User: The target is a CARD domain-containing protein from Myripristis murdjan: MPADERLRAVRTEFIERVSGPVLSSLLLQLRALNVINSREEETVKDVTPRPDKATKLIDMVINKGQEASSHMITILCELDEFLSAHLGLRDRR
The starting nanobody, numbered sequentially along its chain, is: EVQLVESGGGVVQPGGSLRLSCVASRINFRRKNMAWYRQTPGNQRDWLATIFKSGYAIYADSVKGRFTVSRDNAKNTVYLQMNSLRPEDTALYYCRDITDDYWGQGTLVTVSS

Predicted structure:
């Protein structure tokens, strides 16, 4: 399954469960890798409440396609092993 | 009181190498994701590399192939091996615990001919 389709499948649960700290670290690393640019980072950084910020970030990454989505999955697995396992994102099928 | 203490900075000629160390205290280091940054006067801190608690590492394009980040969980230490140094690598180098958002005080690297 393409990475963007994998993210789309877990979208609702990601939004509900991701913690503020994990979300902030995820944004930081996606910016560091230039998956998102400075303008995009700014449009996400100040979004409140936390579920709305999570929504903005995951939708942005999904819309960027398979490669961007693959980076997000890899980083999320490194940041939060319990959430990524719960979402089935650590499974390589 | 969490402390991150960088060391290993100094003066080196272009083309030279340095190895920076960052020793962490009073944290559960093996569970932390660590990063290196650098800063020149009047500029924001630039991200260089992240090493995740698993040992997986990612790098900025500007240093990929020249710098290597590594960690030793037994010593609570993250390293930055810097090779093929250039004058533009002159900066104050910081380590950061990105999990808990702590910064070290920095170690100065000067690359001059």
């Amino acid at each position: 399954m393409p990475a963007d389709e994998r993210l789309r499948a877990v979208r609702t649960e990601f939004i509900e469960r991701v913690s503020g700290p994990v979300l902030s670290s995820l944004l930081l690393q996606l910016r560091a890798l230039n998956v998102i640019n400075s303008r995009e980072e700014e449009t996400v950084k100040d979004v409140t409440p936390r579920p709305d910020k999570a929504t903005k970030l995951i939708d942005m990454v999904i819309n960027k396609g398979q490669e961007a989505s693959s980076h997000m999955i890899t980083i999320l697995c490194e940041l939060d092993e319990f959430l990524s396992a719960h979402l089935g994102l650590r499974d390589r099928r | 009181e969490v402390q991150l203490v960088e060391s290993g900075g100094g003066v080196v000629q272009p083309g030279g190498s340095l190895r920076l160390s960052c020793v962490a205290s009073r944290i559960n280091f093996r569970r932390k994701n660590m990063a290196w940054y650098r800063q020149t006067p009047g500029n924001q801190r630039d991200w260089l590399a992240t090493i995740f608690k698993s040992g997986y590492a990612i790098y900025a394009d500007s240093v990929k192939g020249r710098f290597t980040v590594s960690r030793d969980n037994a010593k609570n230490t993250v390293y930055l091996q810097m090779n093929s140094l250039r004058p533009e690598d002159t900066a104050l180098y910081y380590c950061r615990d990105i999990t808990d958002d702590y910064w070290g005080q920095g170690t100065l690297v000067t690359v001059s001919s």

Expert: However plausible, all structures and binding effects here are computed, not measured.

User: Will the binder replacements R to N at position 31 and F to H at 52 let it engage the target more strongly?

Expert: No, much less strongly, by prediction. R31 in CDR1 forms a salt bridge with target E81, and F52 in CDR2 rests against target Q29 and E78. Without that charge and hydrophobic ring, the variant has no reliable placement, so the starting design remains the reference.

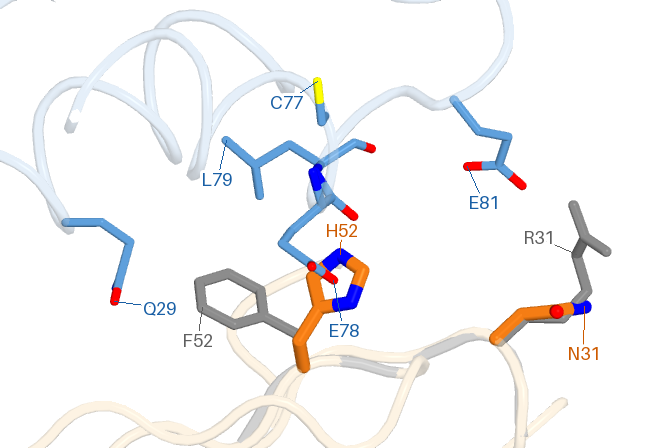
Positions 31 (R to N) and 52 (F to H) overlaid on the reference pose, with old side chains gray, new ones orange, and target residues including Q29, E78 and E81 blue. The close-ups each come from a single predicted structure, whose polar contacts are dashed; the text counts only contacts that most of the models share.

User: Are R to K at position 31 and R to H at 96 bad news for binding?

Expert: Yes, very bad news in the model. Lysine keeps the charge but not the bridge to target E81, perhaps because it is shorter. In CDR3, R96 grazes target L28, whereas histidine makes no lasting contact.

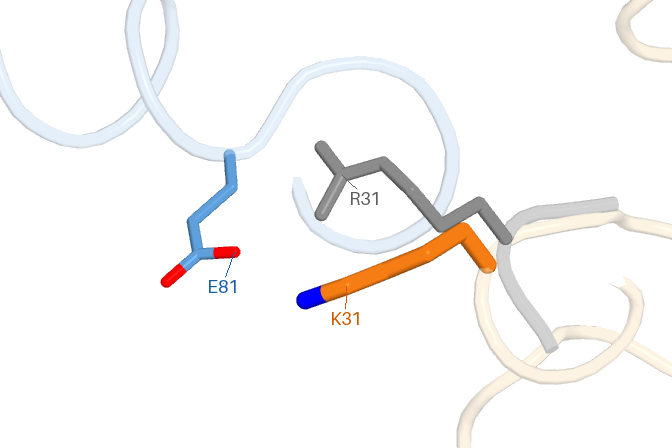
R to K at position 31, with target E81.

User: In the model, do N to R at position 33 and F to A at 52 tighten or loosen the complex?

Expert: They loosen it greatly, leaving the pose uncertain. N33 in CDR1 only brushes target E78 and L79. Arginine may crowd that spot, while alanine removes the ring at 52.

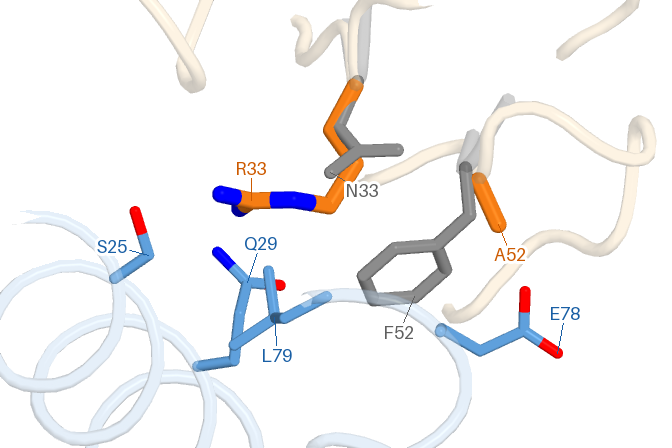
Positions 33 (N to R) and 52 (F to A) overlaid near target Q29, E78 and L79.

User: Are R to G at position 31 and Y to N at 56 likely to strengthen binding?

Expert: No, they are predicted to weaken it sharply, with no dependable pose. Glycine cannot bridge to target E81, and asparagine offers less surface than Y56, which lies against target T74 and E78 from CDR2.

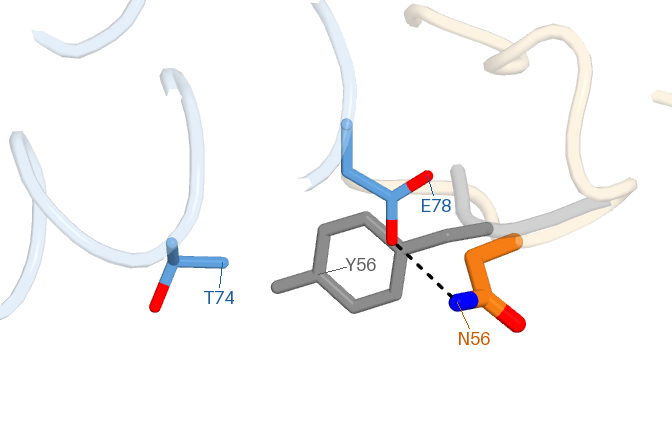
Y to N at position 56, with target T74 and E78.

User: Will T to Y at position 50 and I to H at 58 give stronger engagement?

Expert: No, far weaker is predicted, and the placement is unresolved. In CDR2, T50 hydrogen-bonds to target Q29 and I58 leans on target L33. Tyrosine may be too bulky, and histidine too polar beside leucine.

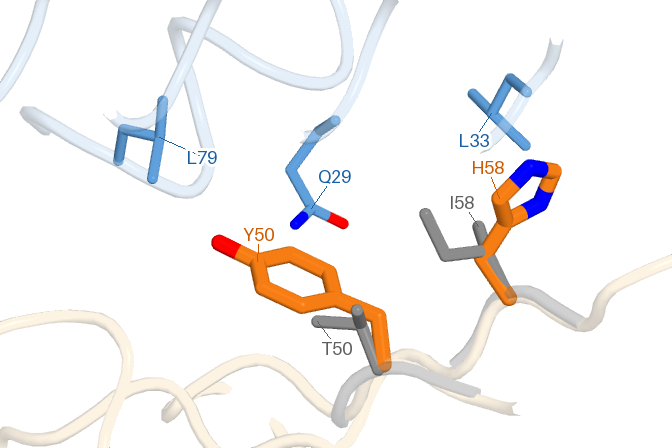
Positions 50 (T to Y) and 58 (I to H) overlaid near target Q29 and L33.

User: Are F to T at position 52 and S to G at 54 bad news?

Expert: Yes, the predicted loss is large, with no trustworthy pose. Threonine is much smaller than the ring, and glycine lacks the hydroxyl that S54 in CDR2 offers target E78. Their effects cannot be separated here.

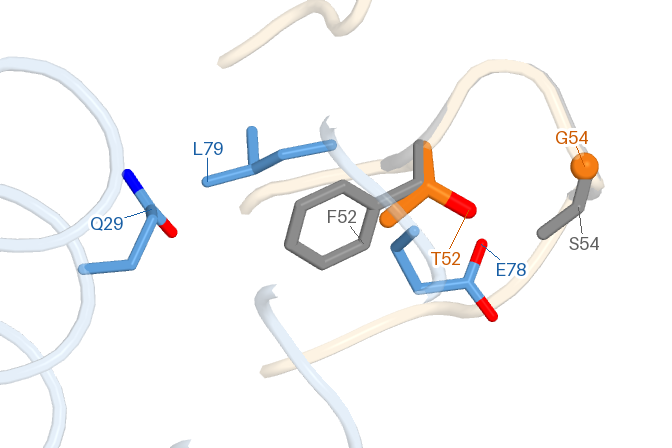
Positions 52 (F to T) and 54 (S to G) overlaid near target Q29 and E78.

User: Do K to R at position 53 and I to L at 98 tighten or loosen the modelled complex?

Expert: They loosen it greatly, and the pose becomes doubtful. K53 in CDR2 hydrogen-bonds to the backbone of target E78, and I98 in CDR3 touches target L28. These contacts don't explain why such conservative replacements cost so much.

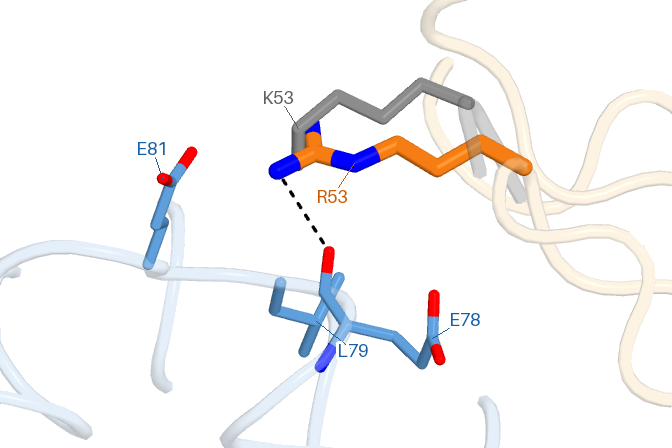
K to R at position 53, with target E78, L79 and E81.

User: Are R to T at position 31 and S to N at 54 likely to strengthen binding?

Expert: No, much weaker binding is expected, without a settled pose. Threonine cannot form the salt bridge to target E81, and asparagine may fit less well than serine beside target E78.

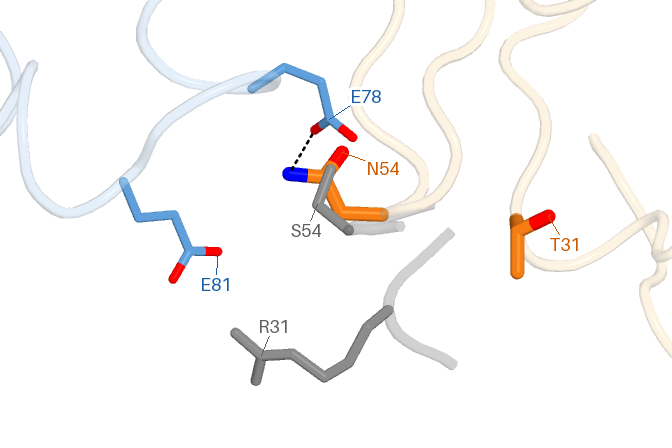
Positions 31 (R to T) and 54 (S to N), with target E78 and E81.

User: Will Y to L at position 56 and I to L at 58 make the binder hold more strongly?

Expert: No, far less strongly in the prediction, which cannot place it securely. One leucine has no hydroxyl to offer near target T74 and E78, and the other changes the branching against target L33. Either could matter.

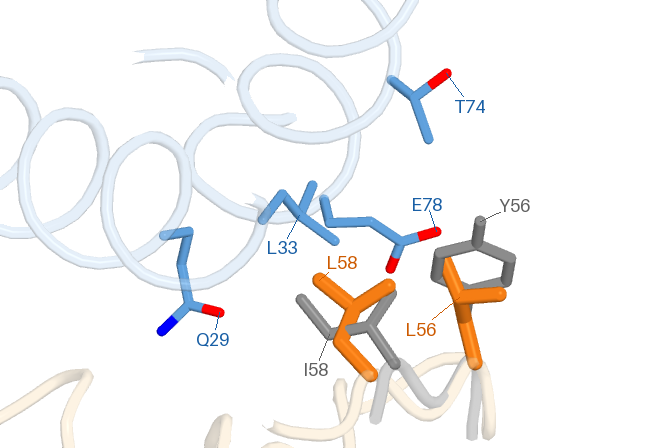
Positions 56 (Y to L) and 58 (I to L), with target L33, T74 and E78.

User: Are F to L at position 52 and K to R at 53 bad news?

Expert: Yes, very bad in the model, with no convincing pose. Leucine is hydrophobic but may not match the flat ring against target Q29 and E78. Arginine could also disturb the bond to that glutamate's backbone.

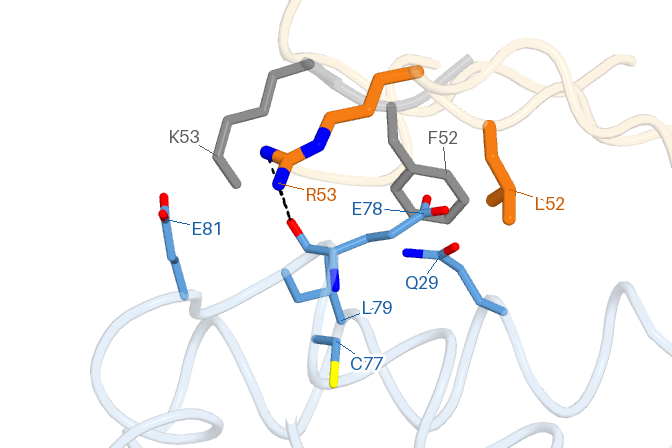
Positions 52 (F to L) and 53 (K to R), with target Q29, E78 and L79.

User: Do Y to N at position 56 and I to L at 98 tighten or loosen the modelled complex?

Expert: They loosen it severely, leaving the placement unclear. They alter contacts with target T74, E78 and L28. Both have appeared in other large losses, but neither alone.

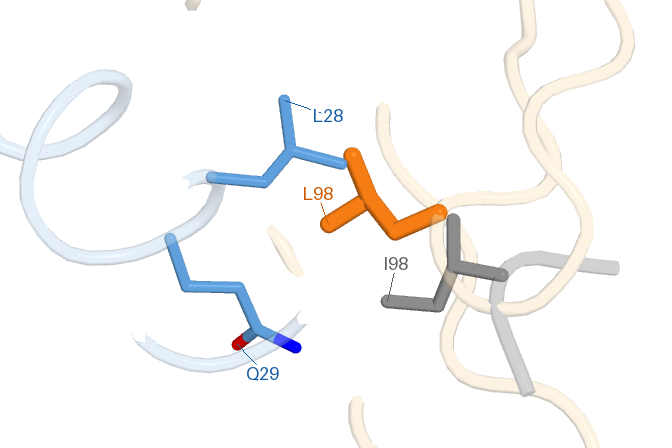
I to L at position 98, with target L28 and Q29.

User: Are R to I at position 31 and I to F at 98 likely to strengthen binding?

Expert: Yes, a gain is predicted, and this becomes the reference. I31 has no steady contact, so the bridge to target E81 is dispensable here. F98 keeps target L28 and also reaches Q29. That broader packing may explain the gain, though neither replacement is isolated.

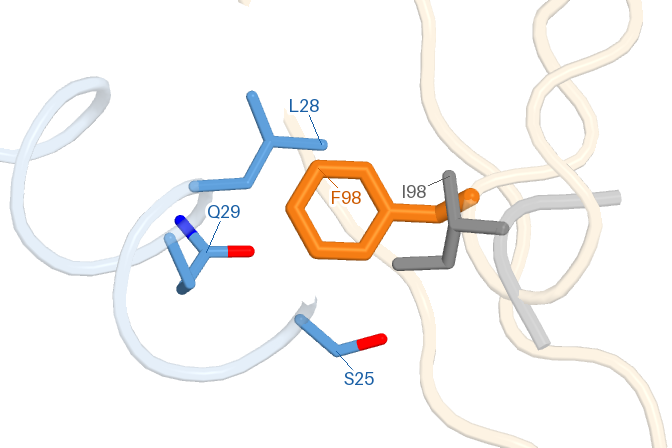
I to F at position 98, with target S25, L28 and Q29.

User: Will S to G at position 54 and F to M at 98 strengthen engagement?

Expert: Yes, in the prediction, and both join the reference. G54 gives up the hydrogen bond to target E78, and binder Y56 leaves target T74. M98 retains target L28 and Q29, while binder D101 now meets L28 too. Flexible methionine may let CDR3 settle better, but glycine could also contribute.

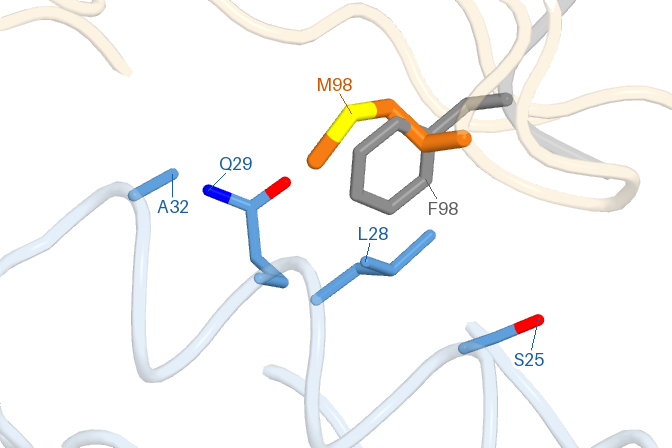
F to M at position 98, with target L28, Q29 and A32.

User: Are Y to D at position 56 and R to W at 96 bad news?

Expert: Yes, the model shows a steep loss and no reliable pose. Aspartate may repel target E78, where tyrosine rests, and tryptophan adds a bulky ring where arginine only skims target L28.

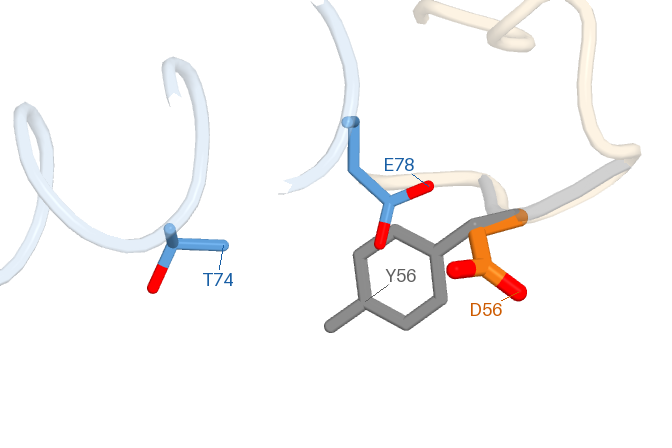
Y to D at position 56 overlaid near target T74 and E78.

User: Do N to S at position 33 and Y to T at 56 tighten or loosen the modelled complex?

Expert: Neither; it holds about as well, so the reference stays. S33 brushes target L79 as asparagine does. T56 keeps contact with target E78 and adds a hydrogen bond, so a ring seems optional here. Binder M98 gains a backbone hydrogen bond to target S25, but binder K53 loses its bond to target E78, perhaps offsetting the additions.

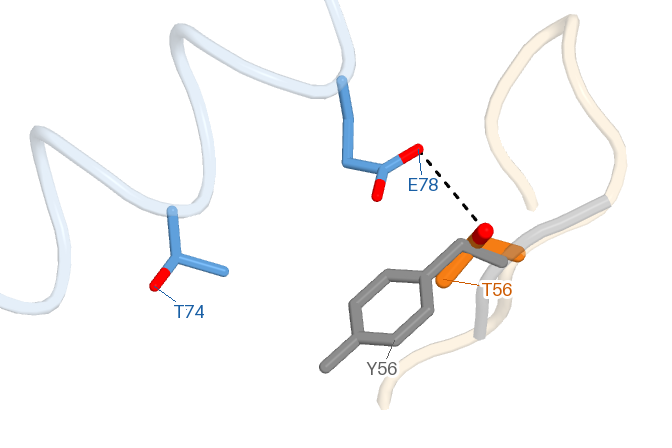
Y to T at position 56, with target T74 and E78.

User: Are F to K at position 52 and R to H at 96 likely to strengthen binding?

Expert: No, a large drop is predicted, with an uncertain pose. F52 now nestles among target Q29, I75, E78 and L79, a partly hydrophobic patch that probably suits lysine poorly. Histidine also alters the light contact with target L28.

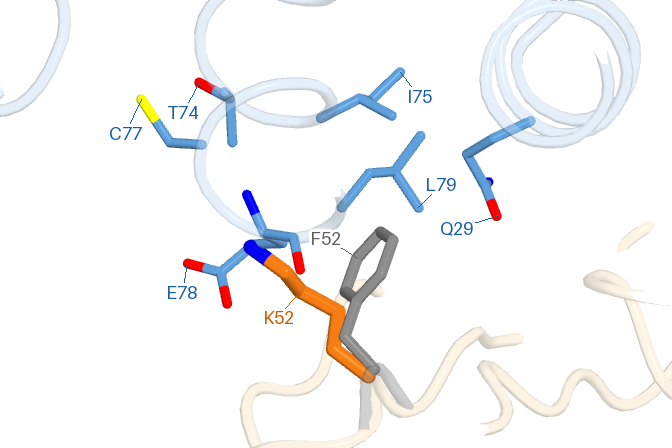
F to K at position 52 overlaid near target Q29, I75, E78 and L79.

User: Will F to V at position 52 and Y to K at 56 give stronger engagement?

Expert: No, far weaker by prediction, with no secure placement. Valine probably underfills the ring's patch. Lysine could in principle pair with target E78, but that does not rescue this variant.

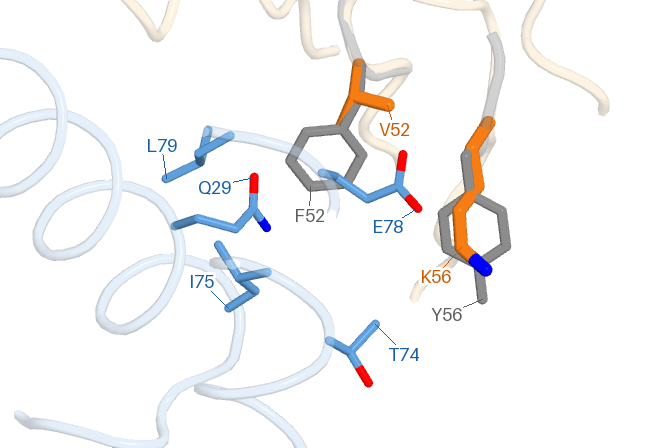
Positions 52 (F to V) and 56 (Y to K) overlaid near target I75, E78 and L79.

User: Are Y to K at position 56 and M to T at 98 bad news?

Expert: Yes, very bad in the model, and the pose is unreliable. Lysine replaces the ring against target E78, while short, polar threonine probably cannot span target L28 and Q29 as methionine does.

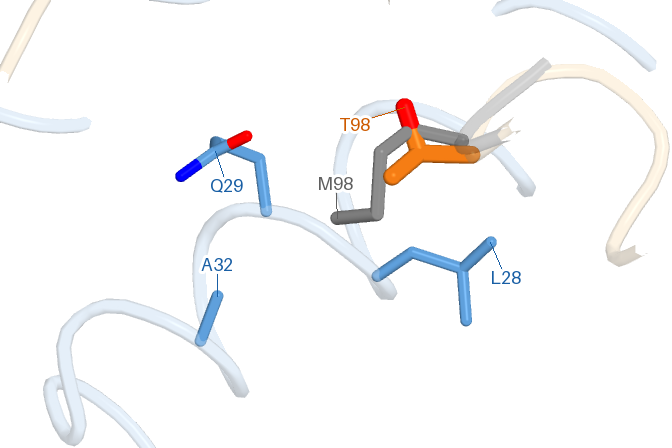
M to T at position 98 overlaid near target L28, Q29 and A32.

User: Which design is best overall?

Expert: The one carrying I31, G54 and M98, which has a confidently modelled interface and is predicted to bind far better than the start: EVQLVESGGGVVQPGGSLRLSCVASRINFRIKNMAWYRQTPGNQRDWLATIFKGGYAIYADSVKGRFTVSRDNAKNTVYLQMNSLRPEDTALYYCRDMTDDYWGQGTLVTVSS

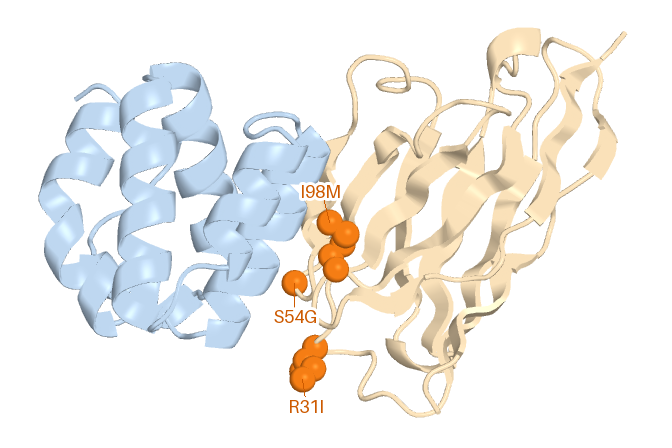
The whole final complex, with the target pale blue, the binder pale orange and side chains that differ from the start as orange spheres.

User: What does this target want from a binder?

Expert: The predictions favor covering two helical stretches of the target, L28 to L33 and T74 to L79. Binder F52 spans both, and every step replacing it fares much worse, though always with a second replacement.

Around that ring, the favored design keeps small, polar T50 bonded to target Q29, and K53 bonded to the backbone of target E78 and L79. Hydrophobic framework W47 covers target A32 and L33, and I58 meets target Q29 and L33. At binder position 98, methionine or phenylalanine reaches both target L28 and Q29. Position 56 accepts tyrosine or, alongside S33, threonine, each offering a hydroxyl near target E78.

The salt bridge from position 31 and the hydrogen bond from 54 appear dispensable. On the evidence of paired replacements, the predictions argue against losing F52 or R96, bulk at 50, arginine at 53, charge, asparagine or leucine at 56, and leucine or threonine at 98.